A shallow protein surface poses a chemical problem: a binder must displace water from greasy side chains while still giving the polar groups among them something to pair with. The site here is such a patch of strands and loops, on a YcfA family protein from the Patescibacteria group, and the binder is a nanobody.

The target sequence, possibly a single domain of the protein, is: MPKLTQLKPREIEKILSNNGFVVNVSKSSHKQYFNPKTKAHTTVSFHSKAIPVGTLRSIIRQSQLNSDLFRR

The starting nanobody is: QVQLQESGGGLVQAGGSLRLSCAASGSIENIILMGWYRQAPGKEREFVATITRNGNTLYADSVKGRFTISRDNAKNTVYLQMNSLKPEDTAVYYCAVFPLLGRSRGSYKEYWGQGTQVTVSS

In silico complex, binder last:
């Protein structure tokens, strides 16, 4: 199984959007995502060109999604 | 602090249409997500549709293509246009708002209406 690696913010956004999350764009540098079915929420910073694995693990946990969705 | 007033429910024959409305009032300045959920007899409450302030929508698979959610930000009102109704759409429909906070203390608030009955006869 491939290891979890850092991802770009737009890659994370696409995965979240494809898996039931709706974006809130009220803050330009940080986007808040909410899943209305599960009520999970998480935030992705668009300041960084890449999201480190540690932060990505927190996003995955908060999203309640399977981590395999975030592996290449 | 948020009051939700639903309307538009009723009895309709299969294939028919209904339009639900839900007006939000009170402390409404930070309402970003508005949506509809439903609960059929003997089942748990389930997601139907949501819409953000920016117009992004999400639908349950069971209603996609038949239901349309919209909102009027000036009136803080959300609508659910329900077309091609089926008996399995029979449920109490609840309006919900989920103010996402600007001061992240982990607080998350849910406000729900009393519900409006939709009954679809065969």

Residues are numbered sequentially along each chain, not by an antibody convention. All structures and effects described here are computed predictions, unverified by measurement. Each round alters the best design so far, called the reference, beginning with a nanobody that the model cannot place reliably on the target.

## Round 1: F98Y

The first change is F98Y, and predicted binding holds. It adds a hydroxyl to an aromatic ring in the binder's CDR3. Neither version settles into a dependable position, so there are no contacts to compare, and the reference stays.

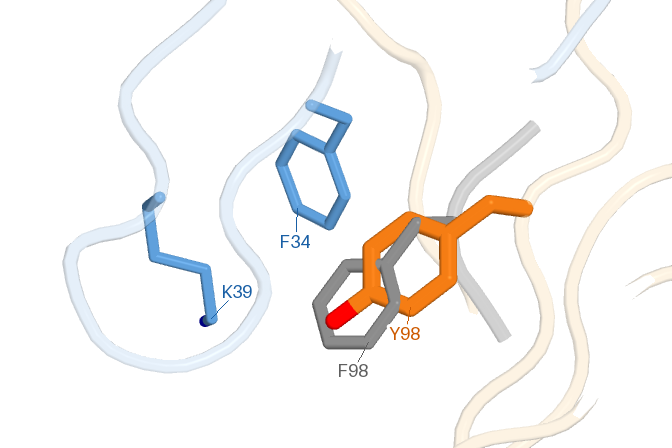
F98Y beside target Phe34 and Lys39, with the old side chain gray, the new one orange and target residues blue. Only one of the repeated predictions is pictured each time, with dashes for its possible hydrogen bonds; the text counts only contacts that most of the models share.

## Round 2: L33H

Put simply, L33H is predicted to make this binder stick far more tightly. A defined complex now appears, with His33 of CDR1 lying against target Phe34. A flat ring plausibly suits this aromatic neighbor better than leucine's forked side chain. This design becomes the reference.

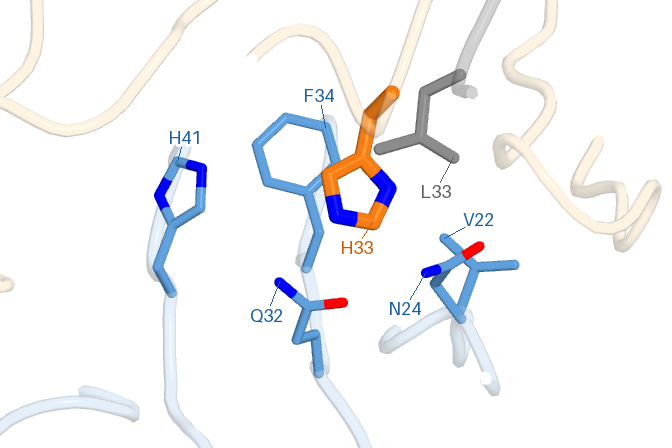
L33H with target Val22, Asn24, Gln32, Phe34 and His41.

## Round 3: L58V

With L58V, the modelled complex seems far more loosely bound. The shorter CDR2 side chain keeps its contact with target Pro36 and adds Val22, but the wider interface shifts. Binder Phe98 loses a backbone hydrogen bond to target His41, while binder Asn54 and Arg105 leave target Val25 and Gln62. New contacts with target Gln32 and Lys39 apparently cannot compensate. Leu58 stays.

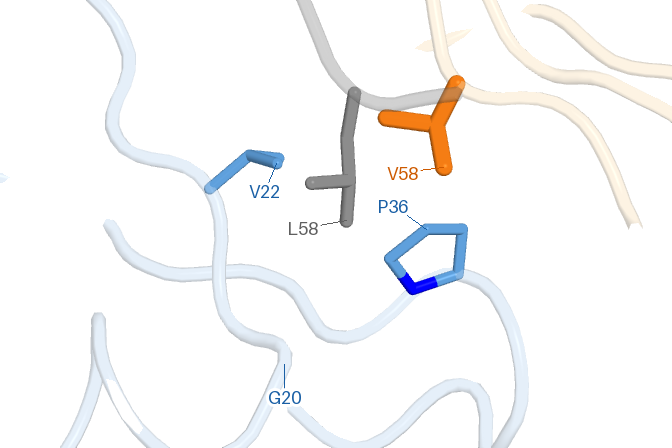
L58V with target Gly20, Val22 and Pro36.

## Round 4: N54S

On this prediction, N54S would make binding stronger. Like asparagine, serine at this CDR2 position hydrogen-bonds through its backbone to target Asn24, and both touches target Val25 and bonds to its backbone. It also trades packing against Asn24 for another hydrogen bond. Binder Thr52 gains a bond to the backbone of target Val23, which binder Asn56 now touches too. A smaller residue may let the loop settle along this strand. The change enters the reference.

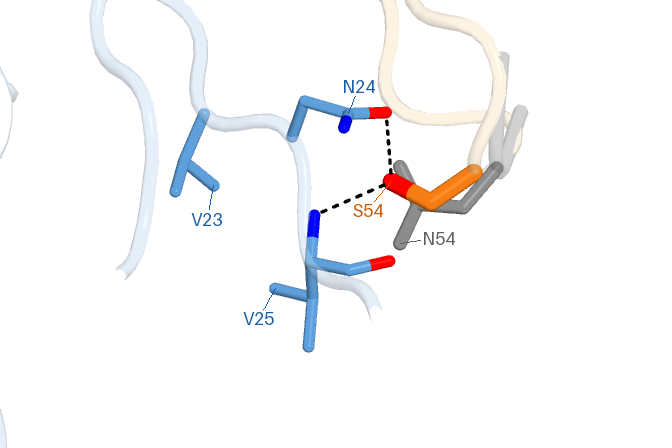
N54S with target Val23, Asn24 and Val25.

## Round 5: I32S

I32S, applied to the reference, is expected to yield a far looser binder. Ile32 in CDR1 rests against target Asn24 and Gln32, whereas the serine variant has no reliable placement. Polar side chains also offer surfaces to pack against, and serine may lack the nonpolar bulk to cover them or support the loop. Ile32 is retained.

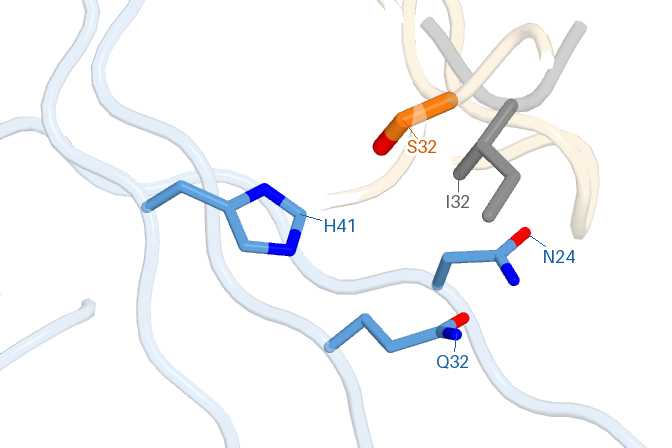
I32S, with the variant laid onto the earlier design's pose, near target Asn24, Gln32 and His41.

## Round 6: H33F/F98Y/Y108L

The predicted consequence of H33F/F98Y/Y108L is strengthened binding. Where binder His33 meets only target Phe34, Phe33 also reaches Val22, Asn24, Gln32 and His41. In CDR3, Tyr98 preserves contact with target Phe34 and Lys39, and position 108 moves from target Lys39 to Phe34 and His41. Binder Glu110 gains a salt bridge with Lys39, while binder Leu100 loses its packing against His41.

Fuller nonpolar cover around target Phe34, with a charge pair alongside, could explain the gain, though no single change can be credited. All three enter the reference.

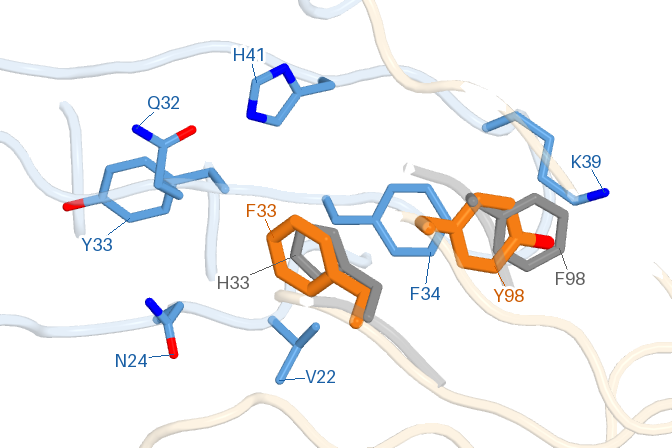
H33F and F98Y with target Val22, Asn24, Gln32, Tyr33, Phe34, Lys39 and His41.

## Round 7: S54G

Next comes S54G, under which predicted binding holds. Glycine keeps the backbone hydrogen bond to target Asn24 but gives up serine's other contacts there and at Val25. Binder Thr52 switches its bond from target Val23 to Asn24, binder Ser104 adds a backbone bond to target Gln32, and binder Leu58 reaches target Val22. Small size may therefore matter more than the hydroxyl. The reference keeps Ser54.

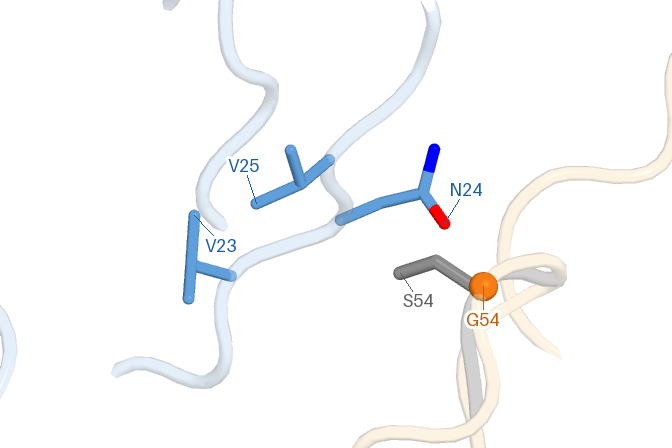
S54G with target Val23, Asn24 and Val25.

## Round 8: I32V

In the model, I32V leaves this binder sticking about as tightly as before. Valine touches target Asn24 as isoleucine does, and binder Leu58 picks up target Val22. Unlike serine, valine keeps a branched hydrocarbon here, which appears sufficient. The reference is unchanged.

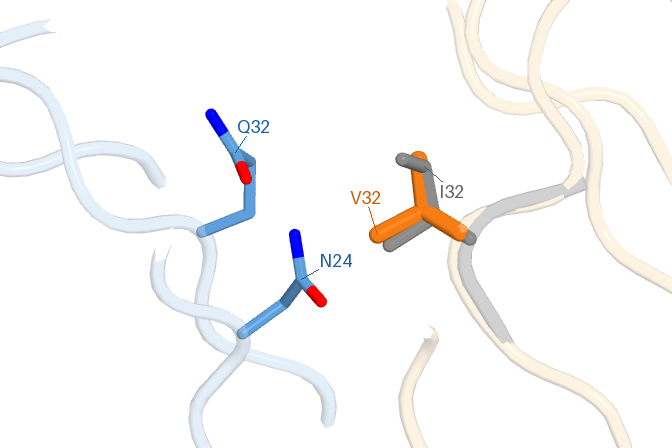
I32V with target Asn24 and Gln32.

## Round 9: F33I

With F33I, the computed complex seems about as tightly bound. Of the ring's target partners, isoleucine retains only Phe34. However, binder Leu58 gains target Gly20 and Val22, and binder Leu101 reaches target Phe34, which may offset the loss. An aromatic residue is thus not strictly required, although Phe33 remains in the reference.

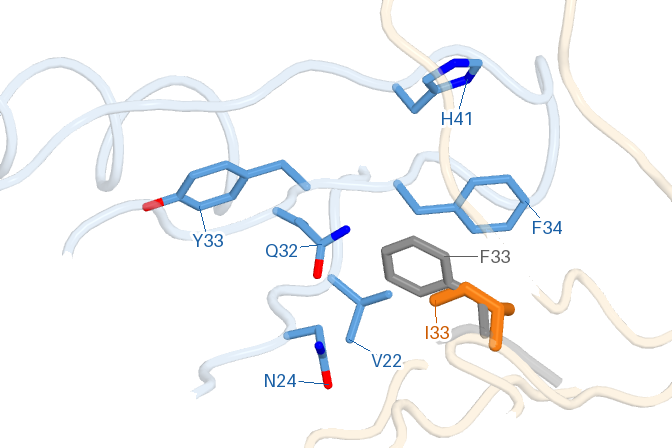
F33I with target Val22, Asn24, Gln32, Tyr33, Phe34 and His41.

## Round 10: S54Q/Y98R/L108G

On this prediction, S54Q/Y98R/L108G would make binding much weaker. Binder Gln54 keeps most of serine's contacts but drops a hydrogen bond to target Asn24, and binder Thr52 shifts from target Val23 to Asn24. Binder Arg98 touches target Phe34 but no longer Lys39, while Gly108 abandons both Phe34 and His41.

Lost nonpolar cover and a positive charge near Lys39 are both plausible causes, despite new contacts to that lysine from binder Tyr37 and Glu110. The effects cannot be separated, and none of the changes is kept.

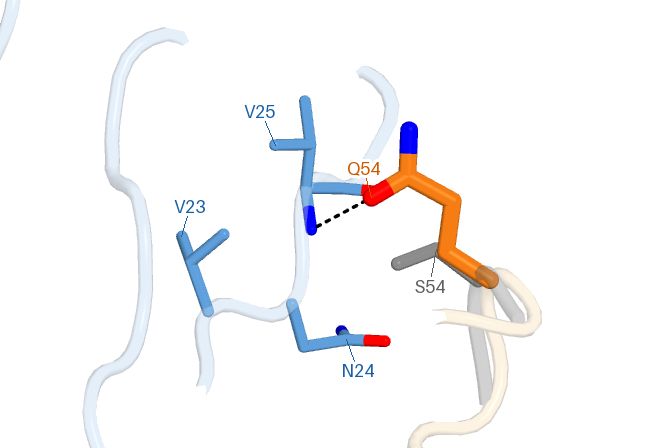
S54Q with target Val23, Asn24 and Val25.

## Round 11: F33L/T57I/E110D

Applying F33L/T57I/E110D yields what is predicted to be a far looser binder. Binder position 57, in CDR2, only grazes target Val22 with either side chain, and Asp110 preserves the salt bridge to target Lys39. The visible loss is at binder position 33, where leucine meets only target Phe34. That makes F33L a suspect, though this round cannot isolate it. The reference stays.

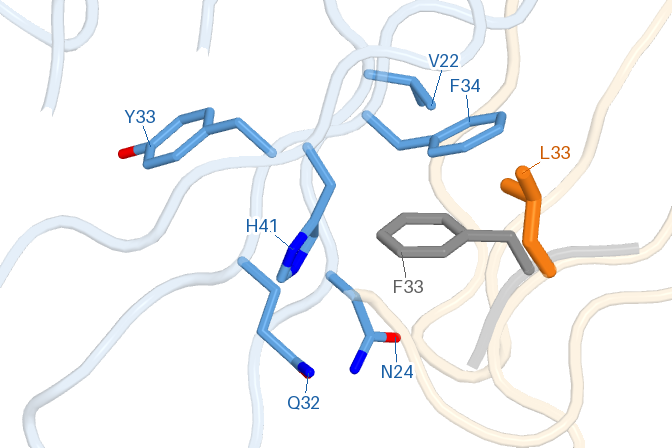
F33L with target Val22, Asn24, Gln32, Tyr33, Phe34 and His41.

## Round 12: Y98K

The expected consequence of Y98K is weakened binding. Binder Tyr98 lies against target Phe34 and Lys39, but lysine keeps only Phe34, and binder Leu108 slips off that ring. Binder Tyr37 and Glu110 make new contacts with Lys39, as in the arginine variant. A neutral ring can lie along a lysine's hydrocarbon stem, whereas another positive charge probably repels its tip. Tyr98 is retained.

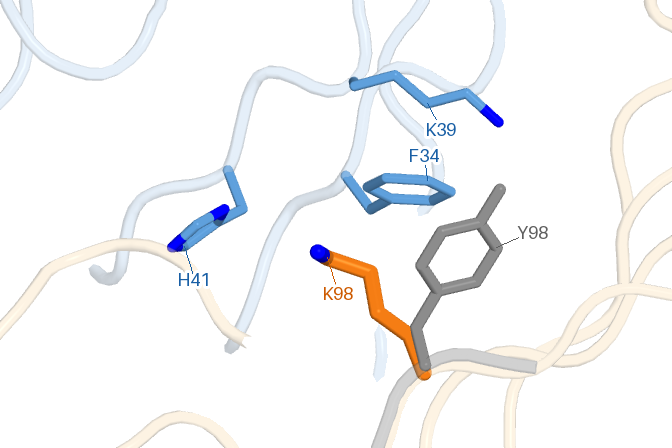
Y98K with target Phe34, Lys39 and His41.

## Round 13: F33L

Here F33L is made alone, and predicted binding worsens sharply. Leucine again meets only target Phe34, and binder Thr50 loses target Val22. This change is therefore enough to account for a drop like that of round 11. Isoleucine has the same size and direct partner, yet is tolerated, so branching and the response of neighboring residues may be what separates them. Phe33 stays.

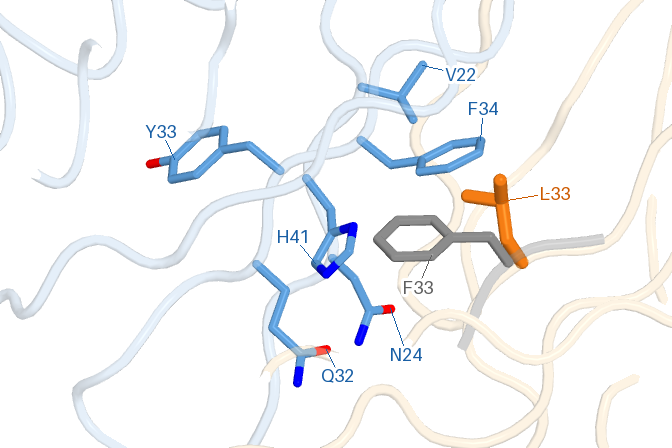
F33L alone with target Val22, Asn24, Gln32, Tyr33, Phe34 and His41.

## Round 14: L100V/R105K/G106N

Put simply, L100V/R105K/G106N leaves the binder's predicted grip about the same. All three CDR3 positions start with only glancing contacts around target His41. Afterward, binder Val100 rests against His41, Lys105 has no lasting partner, and Asn106 brushes target Gln62. These side chains seem peripheral to the interface, and the reference is unchanged.

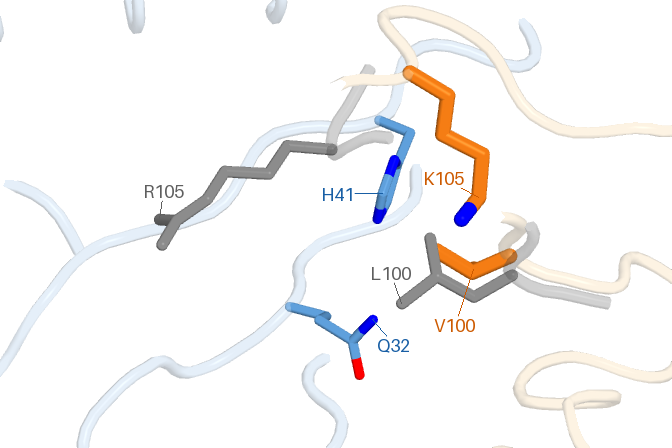
R105K and L100V, with the old binder laid onto the new pose, near target Gln32 and His41.

## Round 15: T50D

With T50D, the modelled complex seems much more loosely bound. Thr50 in CDR2 sits against target Val22 and Pro36, and with aspartate the model finds no dependable arrangement. Burying a carboxylate against these nonpolar residues would probably strip away its water without supplying a partner. Thr50 stays.

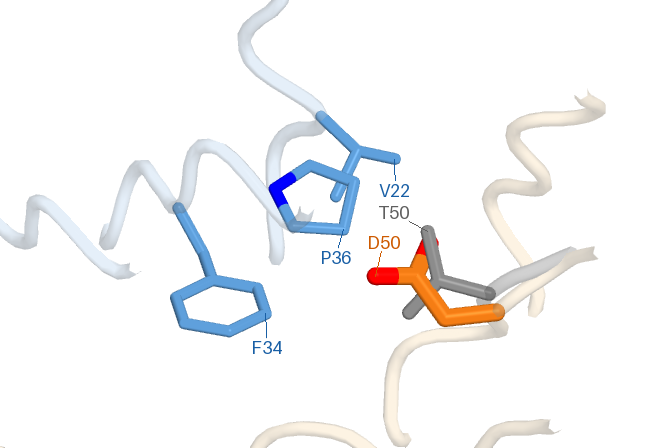
T50D, with the variant laid onto the earlier design's pose, near target Val22, Phe34 and Pro36.

## Round 16: N56Y/L58P/Y98N

On this prediction, N56Y/L58P/Y98N would make binding far weaker. In the reference, binder Asn56 hydrogen-bonds to the backbone of target Val23, Leu58 touches target Pro36, and Tyr98 covers target Phe34 and Lys39. The variant cannot be placed reliably. Added bulk at 56, a constrained backbone at 58 or the missing ring at 98 could each contribute. None is carried forward.

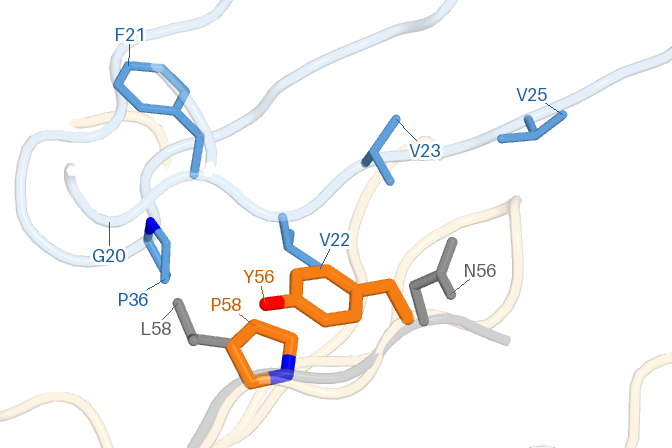
N56Y and L58P, with the variant laid onto the earlier design's pose, near target Gly20, Phe21, Val22, Val23, Val25 and Pro36.

## Round 17: F33P

F33P gives a binder that is computed to be looser than the reference. Proline touches target Phe34 but none of phenylalanine's other partners, and binder Ser54 gains some packing against target Asn24. Reduced reach, without the compensation seen with isoleucine, may be responsible. The contacts do not explain why proline fares less badly than leucine. Phe33 is retained.

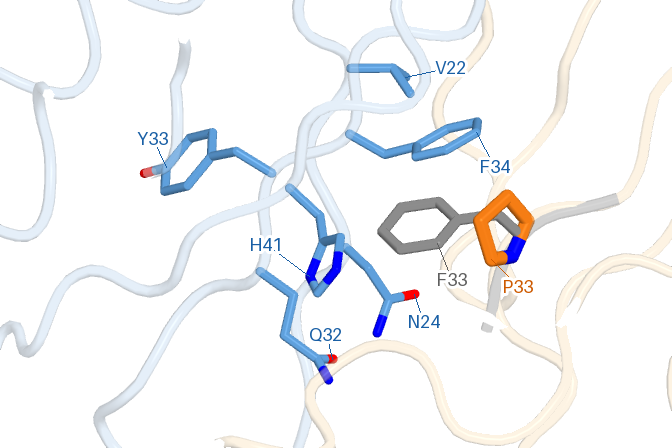
F33P with target Val22, Asn24, Gln32, Tyr33, Phe34 and His41.

## Round 18: L58E

The predicted consequence of L58E is weakened binding. Binder Leu58 rests on target Pro36, whereas glutamate loses that contact and only skims target Val22. A charged tip is likely a poor match for this nonpolar spot. Since valine also fares badly, the position seems to need leucine's shape as well as its hydrophobicity. Leu58 stays.

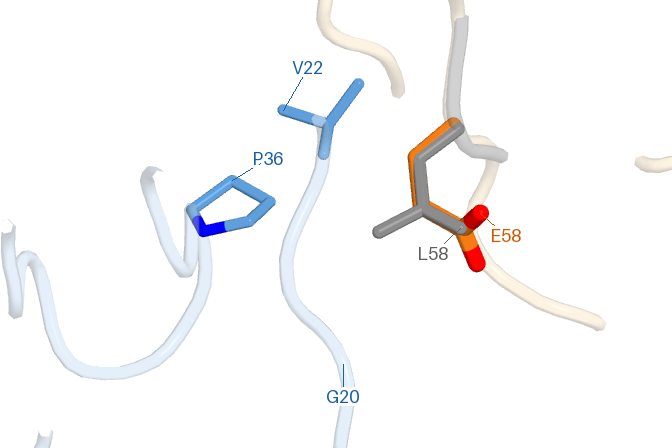
L58E with target Gly20, Val22 and Pro36.

## What the target asks of a binder

The best design overall comes from round 6 and differs from the start by L33F/N54S/F98Y/Y108L. It is predicted to bind far better, with a confidently modelled interface.

Its sequence is: QVQLQESGGGLVQAGGSLRLSCAASGSIENIIFMGWYRQAPGKEREFVATITRSGNTLYADSVKGRFTISRDNAKNTVYLQMNSLKPEDTAVYYCAVYPLLGRSRGSLKEYWGQGTQVTVSS

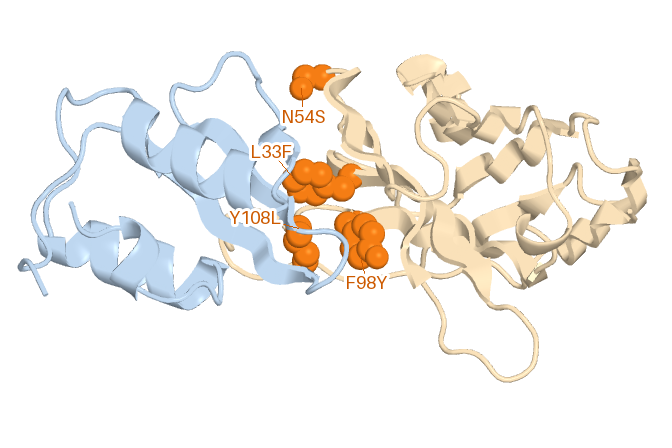
The final complex, with the target pale blue, the binder pale orange and side chains that differ from the start as orange spheres.

The predictions favor nonpolar cover around target Phe34, supplied by binder Phe33, Tyr98 and Leu108. Phenylalanine reaches furthest at position 33, with isoleucine a comparable alternative. Beside this cluster, target Lys39 suits a neutral ring at binder position 98 and pairs with the acid at 110.

Along target Val23 to Val25, the modelled interface relies on hydrogen bonds from binder Thr52, Arg53, Ser54 and Asn56, many involving backbone atoms. A small residue is favored at 54, and isoleucine or valine at 32, against target Asn24. The target's nonpolar Val22 and Pro36 suit uncharged partners: binder Thr50 touches both, while Leu58 and framework Phe47 rest on Pro36, and framework Tyr37 bonds to its backbone.

Binder positions 100, 105 and 106 appear to allow some freedom. The predictions argue against acids at 50 or 58, valine at 58, serine at 32, leucine or proline at 33, and a positive charge at 98.